# Designing a minibinder for the RecQ helicase

A phenylalanine juts from a helix of RecQ, offering its broad aromatic ring to any side chain that can lie against it. It is the landmark of our site on this ATP-dependent DNA helicase from Gammaproteobacteria. None of the binders here has been made or tested; all structures and binding effects are predictions.

The target sequence: MIADMGEKFAIAPENVITTGFYRSNLELLVAPAKKDRQQQLITWLKPQMQPGSEAPTIIYVTLQQTAEQVARTLAAQGINAQAYHAGLDAQRRDEIQRQFMGGESPCIVATIAFGMGIDKGDIRNVVHYDLPKSIENYSQEIGRAGRDGQPSTCPTMAGQDGLRVLENFVYGDTPRVRRYRSLARRDRSGR

The starting minibinder, 63 residues long: MIRVRVDDKELIVNGTKVFDVDERFIFVYPAAEGYILVFRKDGDKLTTYLLDEDGNVLKTKTN

Computed backbone of the complex, before any changes:
Amino acid sequence: MIADMGEKFAIAPENVITTGFYRSNLELLVAPAKKDRQQQLITWLKPQMQPGSEAPTIIYVTLQQTAEQVARTLAAQGINAQAYHAGLDAQRRDEIQRQFMGGESPCIVATIAFGMGIDKGDIRNVVHYDLPKSIENYSQEIGRAGRDGQPSTCPTMAGQDGLRVLENFVYGDTPRVRRYRSLARRDRSGR
Amino acid sequence: MIRVRVDDKELIVNGTKVFDVDERFIFVYPAAEGYILVFRKDGDKLTTYLLDEDGNVLKTKTN
């Protein structure tokens, strides 16, 4: 959505979920994306990855290549991080998920393919390295943090992609969304 | 940096209460540096608010 430039908002009113997904133990952060986003991430995350007390973390990125690059960078800094995306075969994806669920691999750098079936209560951070694809996806993704009720953090690195979303909101949607339906996004009002 | 919490049924932006949270509520979207969007649904009606880092509502749209 945001990356999908030309869209109004990703959620039509009839699809908005009315339950509060914000539990009081979650803190959402909107941080300006710095020029060196990988160093920004390392600086913020590394203190939370001390041996014996690593904070379970999911880092969402848009592209498979970004997931691989960020995971390698974190590993070079001593953080046991693994990339997860649809480009990996099923056996490898299952292994990575099991290691994350079991605590052996505290950090996953993932595309939207990661998250189905995750039942881990102690996820301390859900990071959006790239802006979430839609409001619904954002809600689902941050909802994975802190299910055990402990303080948990959901930072988003907000860069120039977000300016497009604001521009569409402020100036009236041009271009318009119709596409996912074209999709659905089209014209609609009168419909 | 914008910090958003829900505390005691209130949406708090950088320490400022902006909205009471109820069953009509509400996605927060991290749109850009210094800004967030907040969405409130009431039946078929979706209201969108643009907030700054102090929690001020700069603009409101309803579909």
């Amino acid at each position: 959505m945001i990356a999908d430039m030309g869209e109004k908002f990703a959620i039509a009113p009839e699809n908005v979920i009315t339950t509060g997904f914000y539990r009081s133990n979650l803190e959402l952060l909107v941080a300006p994306a710095k020029k060196d986003r990988q160093q920004q991430l390392i600086t913020w995350l590394k203190p939370q990855m001390q041996p014996g007390s690593e904070a379970p973390t999911i880092i969402y990125v848009t592209l498979q290549q970004t997931a691989e690059q960020v995971a390698r960078t974190l590993a070079a800094q001593g953080i046991n991080a693994q990339a997860y995306h649809a480009g990996l075969d099923a056996q490898r994806r299952d292994e990575i998920q099991r290691q994350f669920m079991g605590g052996e691999s505290p950090c996953i750098v993932a595309t939207i393919a990661f998250g189905m079936g995750i039942d881990k209560g102690d996820i301390r951070n859900v990071v959006h390295y790239d802006l979430p694809k839609s409001i619904e996806n954002y809600s689902q993704e941050i909802g994975r943090a802190g299910r055990d009720g402990q303080p948990s953090t959901c930072p988003t690195m907000a860069g120039q992609d977000g300016l497009r979303v604001l521009e569409n909101f402020v100036y009236g949607d041009t271009p318009r969304v119709r596409r996912y339906r074209s999709l659905a996004r089209r014209d609609r009002s009168g419909r | 940096m914008i910090r958003v919490r829900v505390d005691d049924k209130e949406l708090i932006v950088n320490g400022t209460k902006v909205f009471d949270v109820d069953e009509r509520f509400i996605f927060v979207y991290p749109a850009a540096e210094g800004y967030i969007l907040v969405f409130r649904k009431d039946g078929d009606k979706l209201t969108t608010y643009l907030l700054d880092e102090d929690g001020n509502v700069l603009k409101t749209k309803t579909n």

That ring is the target's Phe169, and the binder's later strands gather around it. The binder's first strand pairs with the target strand carrying Leu28 and Val30, while its loop at positions 30 to 33 reaches toward the target's Leu166. Each variant below makes one substitution in the working design, the best sequence so far, and is compared with it.

## Ala31Pro

The predicted binding call for Ala31Pro is a loss. The binder's loop alanine touches the target's Leu166. Proline keeps that contact and adds Val165 and a backbone hydrogen bond with Gly162, but the binder's Lys59 stops resting against the target's Val170. A stiffer backbone here may compromise the fit elsewhere. Alanine stays.

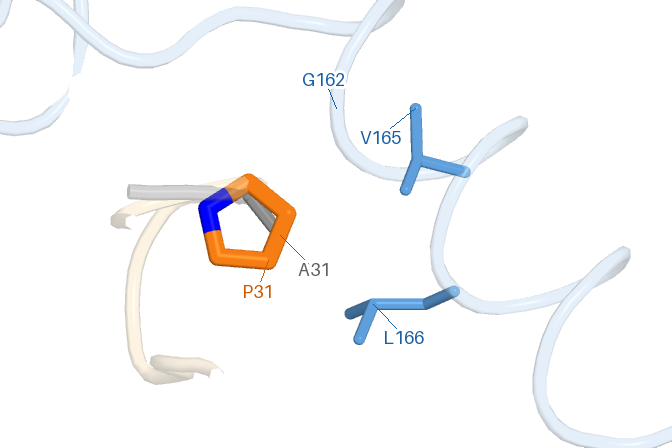
Ala31Pro beside Gly162, Val165 and Leu166, with the old side chain gray, the new one orange and target residues blue. Throughout, dashed lines are the polar contacts of just the one model drawn; only those that persist from model to model count as bonds in the text.

## Glu33Lys

Modelled affinity for Glu33Lys marks a decline from the working design. With its charge reversed, this loop residue leaves the target's Pro32 for Asp187. The binder's Val28 also loses its hydrogen bond to the target's Tyr22, and its Phe27 parts from Ile135. Those losses may outweigh the new contacts, and lysine is dropped.

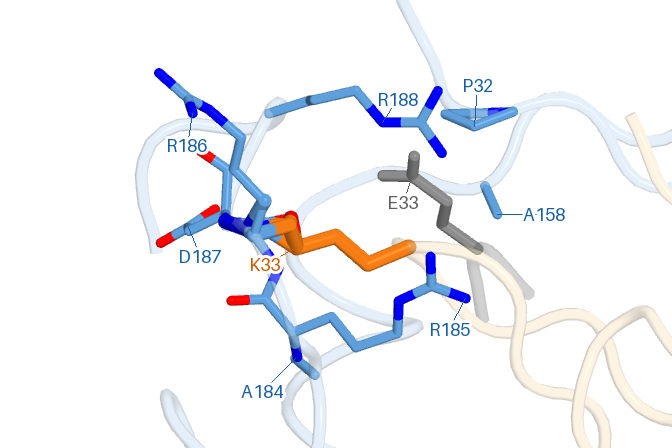
Glu33Lys with target residues including Pro32, Ala158 and Asp187.

## Leu50Phe

The computed grip of the Leu50Phe variant loosens. Leucine, on the binder's sixth strand, lies against the target's Phe169, whereas phenylalanine finds no lasting partner. The binder shifts, and its Tyr29 loses a hydrogen bond to the target's Pro132 backbone. The ring seems too bulky here, so leucine remains.

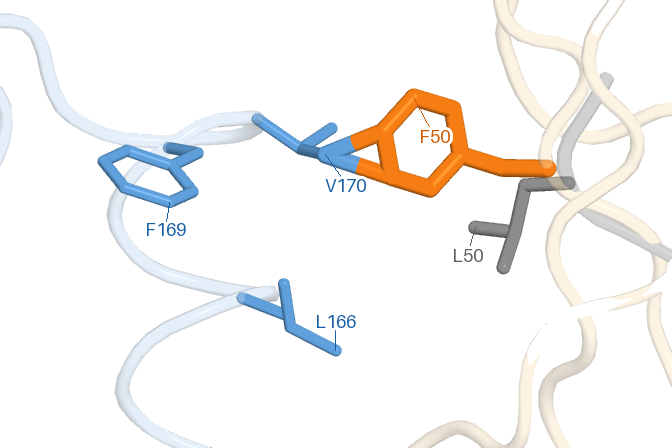
Leu50Phe near the target's Leu166, Phe169 and Val170.

## Leu37Arg

Once Leu37Arg is introduced, the design is predicted to bind far more weakly. This fifth-strand leucine meets the target's Phe9, Leu166 and Phe169. With arginine, the binder cannot be placed reliably at all. The likely cause is a charge forced into an oily patch, and the substitution is discarded.

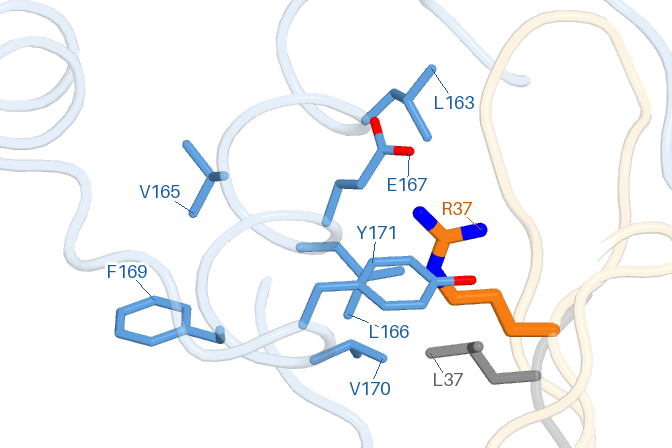
Leu37Arg with target residues including Leu166 and Phe169.

## Glu33Pro

In summary, Glu33Pro is a predicted improvement. Proline preserves the loop's contact with the target's Pro32 and adds Ala158 and Gly159. Its compact, rigid ring may suit this surface better than the long, charged chain of either glutamate or lysine. Pro33 enters the working design.

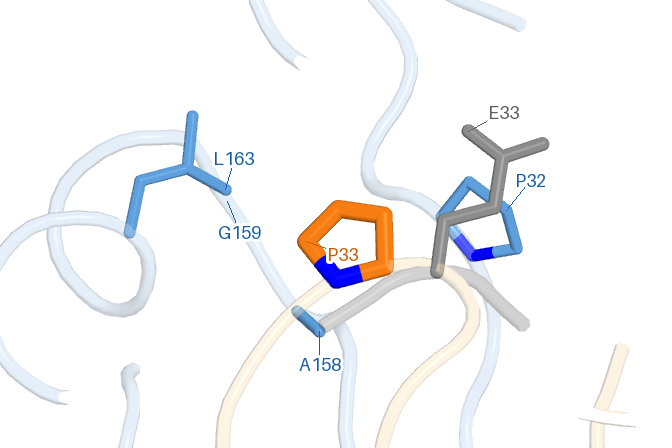
Glu33Pro among the target's Pro32, Ala158, Gly159 and Leu163.

## Phe19Met

For the Phe19Met variant, the expected affinity improves. Position 19 sits on the binder's third strand, and neither side chain has a consistent contact with the target, so the interface offers no explanation. Met19 is carried forward alongside Pro33.

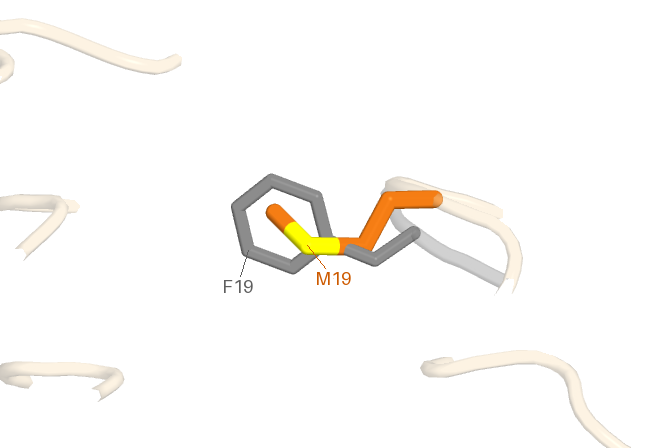
Phe19Met, with no target residue near enough to draw.

## Ile26Leu

For Ile26Leu, the prediction is a loss of binding. Isoleucine, on the binder's fourth strand, rests against the target's Tyr22; leucine only grazes it and nearby Val16, Ile17 and Phe21. The binder's Pro30 also leaves the target's Pro132. Since the two side chains are isomers, branching probably matters. Isoleucine is retained.

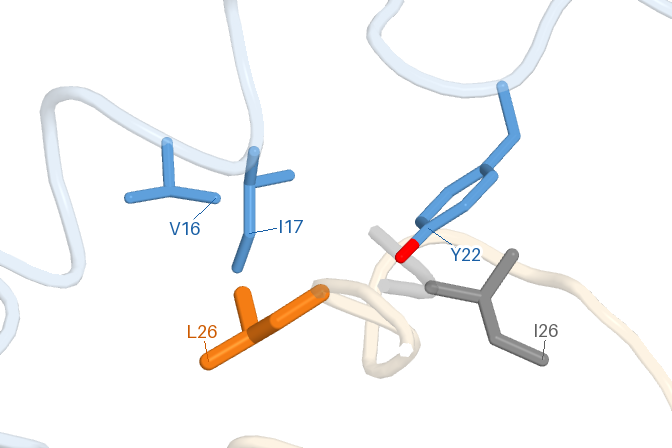
Ile26Leu beside the target's Val16, Ile17 and Tyr22.

## Tyr29Phe

Computed affinity with Tyr29Phe falls below that of the working design. This fourth-strand tyrosine hydrogen-bonds to the backbone of the target's Pro132. Phenylalanine still touches Pro132, Ser134 and Ile135, and trades Val165 for Tyr138, but it lacks the hydroxyl needed for the bond. That is the likely cost, and tyrosine stays.

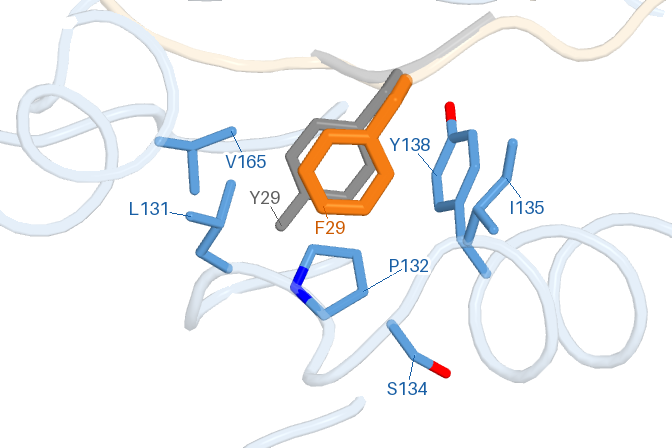
Tyr29Phe with target residues including Pro132, Ser134, Ile135 and Tyr138.

## Ala32Trp

The modelled grip of the Ala32Trp variant loosens sharply. The small loop alanine nestles against the target's Gly162, Leu163 and Leu166. Tryptophan keeps the leucines but loses Gly162, while the binder's Val28 and Pro30 lose contacts too. The large ring probably props the loop away from the surface, and it is not kept.

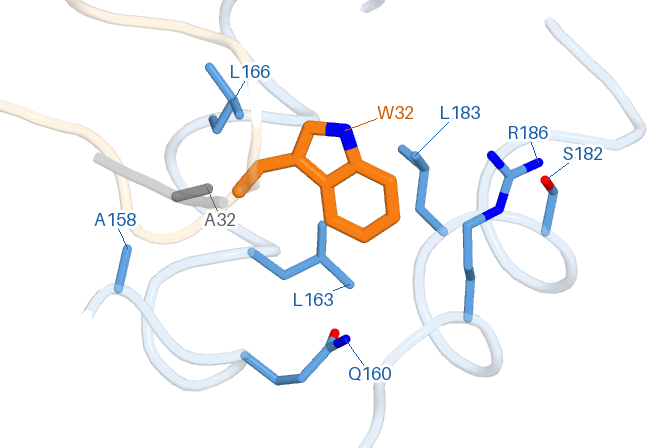
Ala32Trp with target residues including Leu163, Leu166 and Leu183.

## Arg3His

With Arg3His in place, the design becomes a weaker binder in the prediction. Arginine, on the binder's first strand, forms a salt bridge with the target's Glu27 and touches Leu29. Histidine reaches both but replaces the salt bridge with a hydrogen bond. The charge pairing appears valuable, so arginine remains.

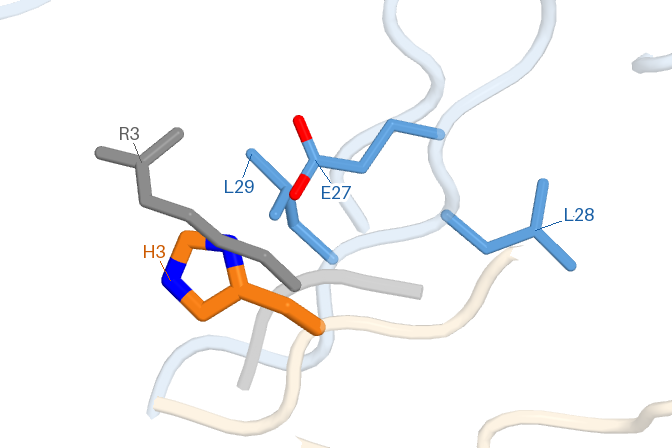
Arg3His alongside the target's Glu27, Leu28 and Leu29.

## Phe27Gln

Phe27Gln comes out as a computed improvement. In the working design, this fourth-strand phenylalanine touches the target's Val16, Thr19, Gly20 and Ile135. Glutamine keeps Ile135, reaches Tyr138 and hydrogen-bonds to Ser139, suggesting that an amide satisfies a polar group the ring cannot.

Contacts change elsewhere too. The binder's Ile26 and Leu46 pick up the target's Val16 and Ile11, and its Lys41 bonds to the target's Pro13 backbone, although its Pro30 and Leu37 give up Pro132 and Phe169. Gln27 joins Met19 and Pro33 in the working design.

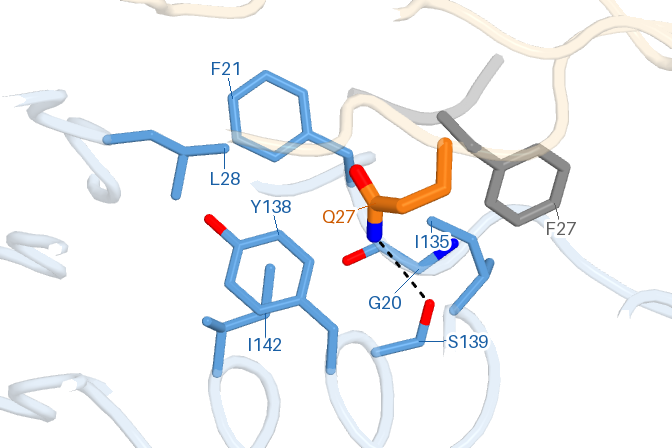
Phe27Gln with target residues including Ile135, Tyr138 and Ser139.

## Val28Gln

The predicted call for Val28Gln is a large loss of binding. Valine, next along the binder's fourth strand, only brushes the target's Leu28, Ile135 and Tyr138. Glutamine presses closer to Leu28, but several other contacts vanish, including the bond from the binder's Lys41 to the target's Pro13. An amide is probably costly in these largely nonpolar surroundings. Valine stays.

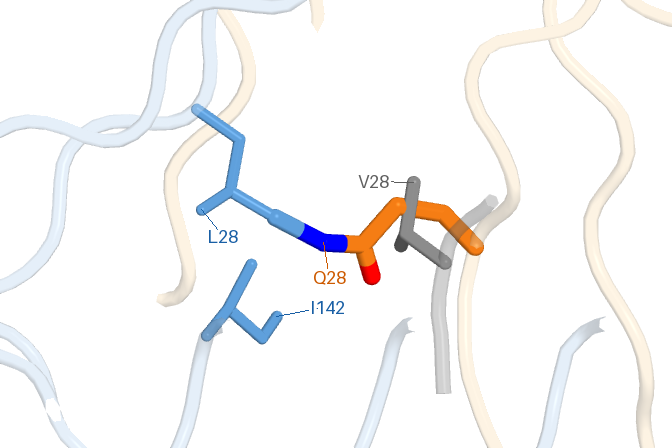
Val28Gln near the target's Leu28 and Ile142.

## Ile2Asn

Expected affinity for Ile2Asn shows a steep decline from the working design. Either residue on the binder's first strand touches the target's Val30 and pairs with its backbone, so the local contacts do not explain the drop. Farther away, the binder's Tyr29 loses its hydrogen bond, and its Ala32 leaves the target's Gly162 and Leu163. Isoleucine may help seat the whole binder, and it is retained.

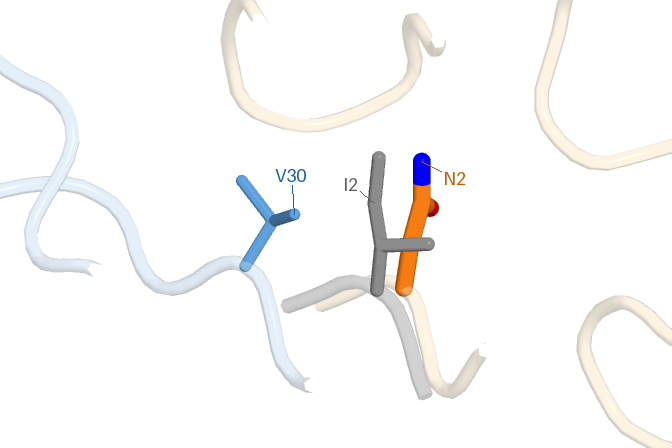
Ile2Asn beside the target's Val30.

## Phe25Leu

The Phe25Leu variant's predicted hold on the target slackens. This binder loop position skims the target's Phe21 before the substitution and Thr18 after it. The effect may be indirect: the binder's Tyr29 and Phe39 both leave the target's Phe9, and its Lys41 loses the bond to Pro13. Phenylalanine remains.

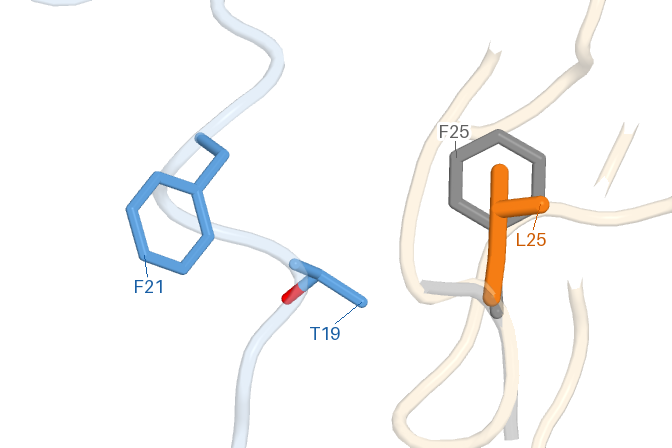
Phe25Leu near the target's Thr19 and Phe21.

## Lys61Ile

Once Lys61Ile is introduced, modelled binding is neither appreciably tighter nor weaker. Lysine, on the binder's seventh strand, leans on the target's Phe169 and hydrogen-bonds to its backbone. Isoleucine gives up the bond but keeps the contact and adds Asp173, apparently an even trade. The working design is unchanged.

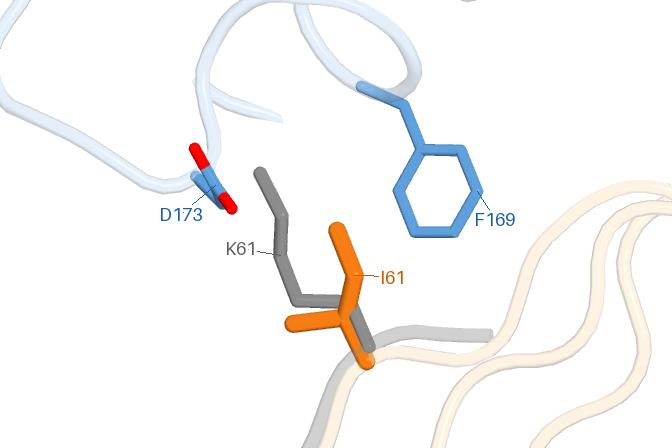
Lys61Ile beside the target's Phe169 and Asp173.

## Lys61Thr

Lys61Thr amounts to a neutral change in predicted binding. Threonine also touches the target's Phe169 without lysine's hydrogen bond, and it adds no new partner. Together with isoleucine, this suggests that the bond contributes little. Lysine stays.

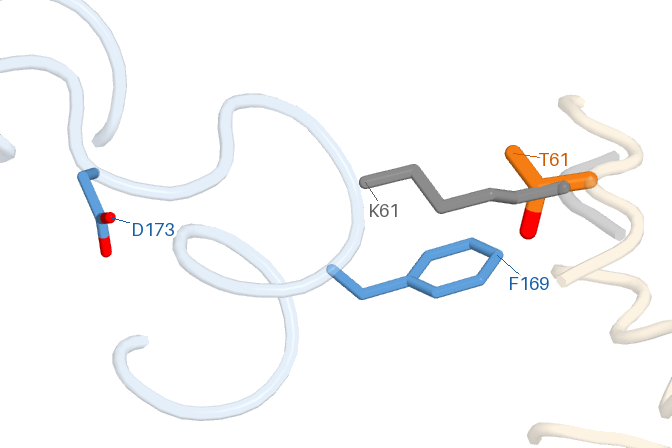
Lys61Thr beside the target's Phe169 and Asp173.

## Phe19Met/Phe27Gln/Glu33Pro

The best design overall carries Phe19Met/Phe27Gln/Glu33Pro. It is predicted to bind far better than the starting minibinder, and its interface is modelled with confidence.

Its sequence: MIRVRVDDKELIVNGTKVMDVDERFIQVYPAAPGYILVFRKDGDKLTTYLLDEDGNVLKTKTN

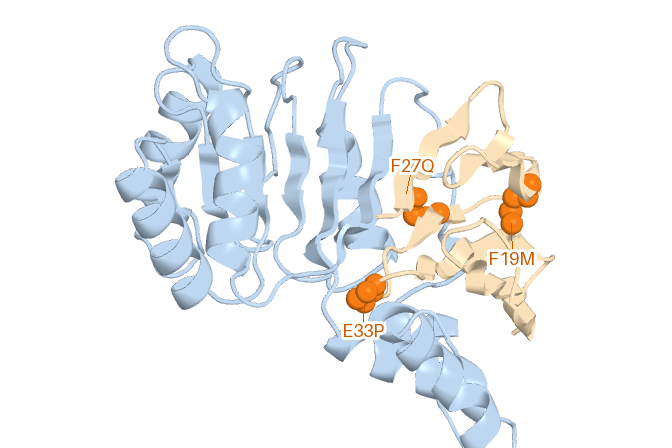
The whole final complex, with the target pale blue, the binder pale orange and the Phe19Met/Phe27Gln/Glu33Pro side chains as orange spheres.

## What RecQ wants from a binder

The predictions favor a first strand that pairs with the target's Leu28 and Val30, with hydrophobic isoleucine at binder position 2 and arginine at 3 to meet the target's Glu27. On the fourth strand, they reward well-placed polar groups: Gln27 for the target's Ser139, and Tyr29 for its Pro132 backbone. The neighboring binder positions 26 and 28 do better with beta-branched, nonpolar isoleucine and valine.

Around the target's Phe9, Leu166 and Phe169, the modelled preference is for leucines at binder positions 37 and 50. The nearby binder loop does best with compact residues, alanine at 31 and 32 and proline at 33. Position 61 accepts lysine, isoleucine or threonine, while Met19 and Phe25 are favored despite little or no direct contact.

The changes to avoid most, judging by the largest predicted losses, are a charge at binder position 37, bulk at 32, and a polar amide at 2 or 28.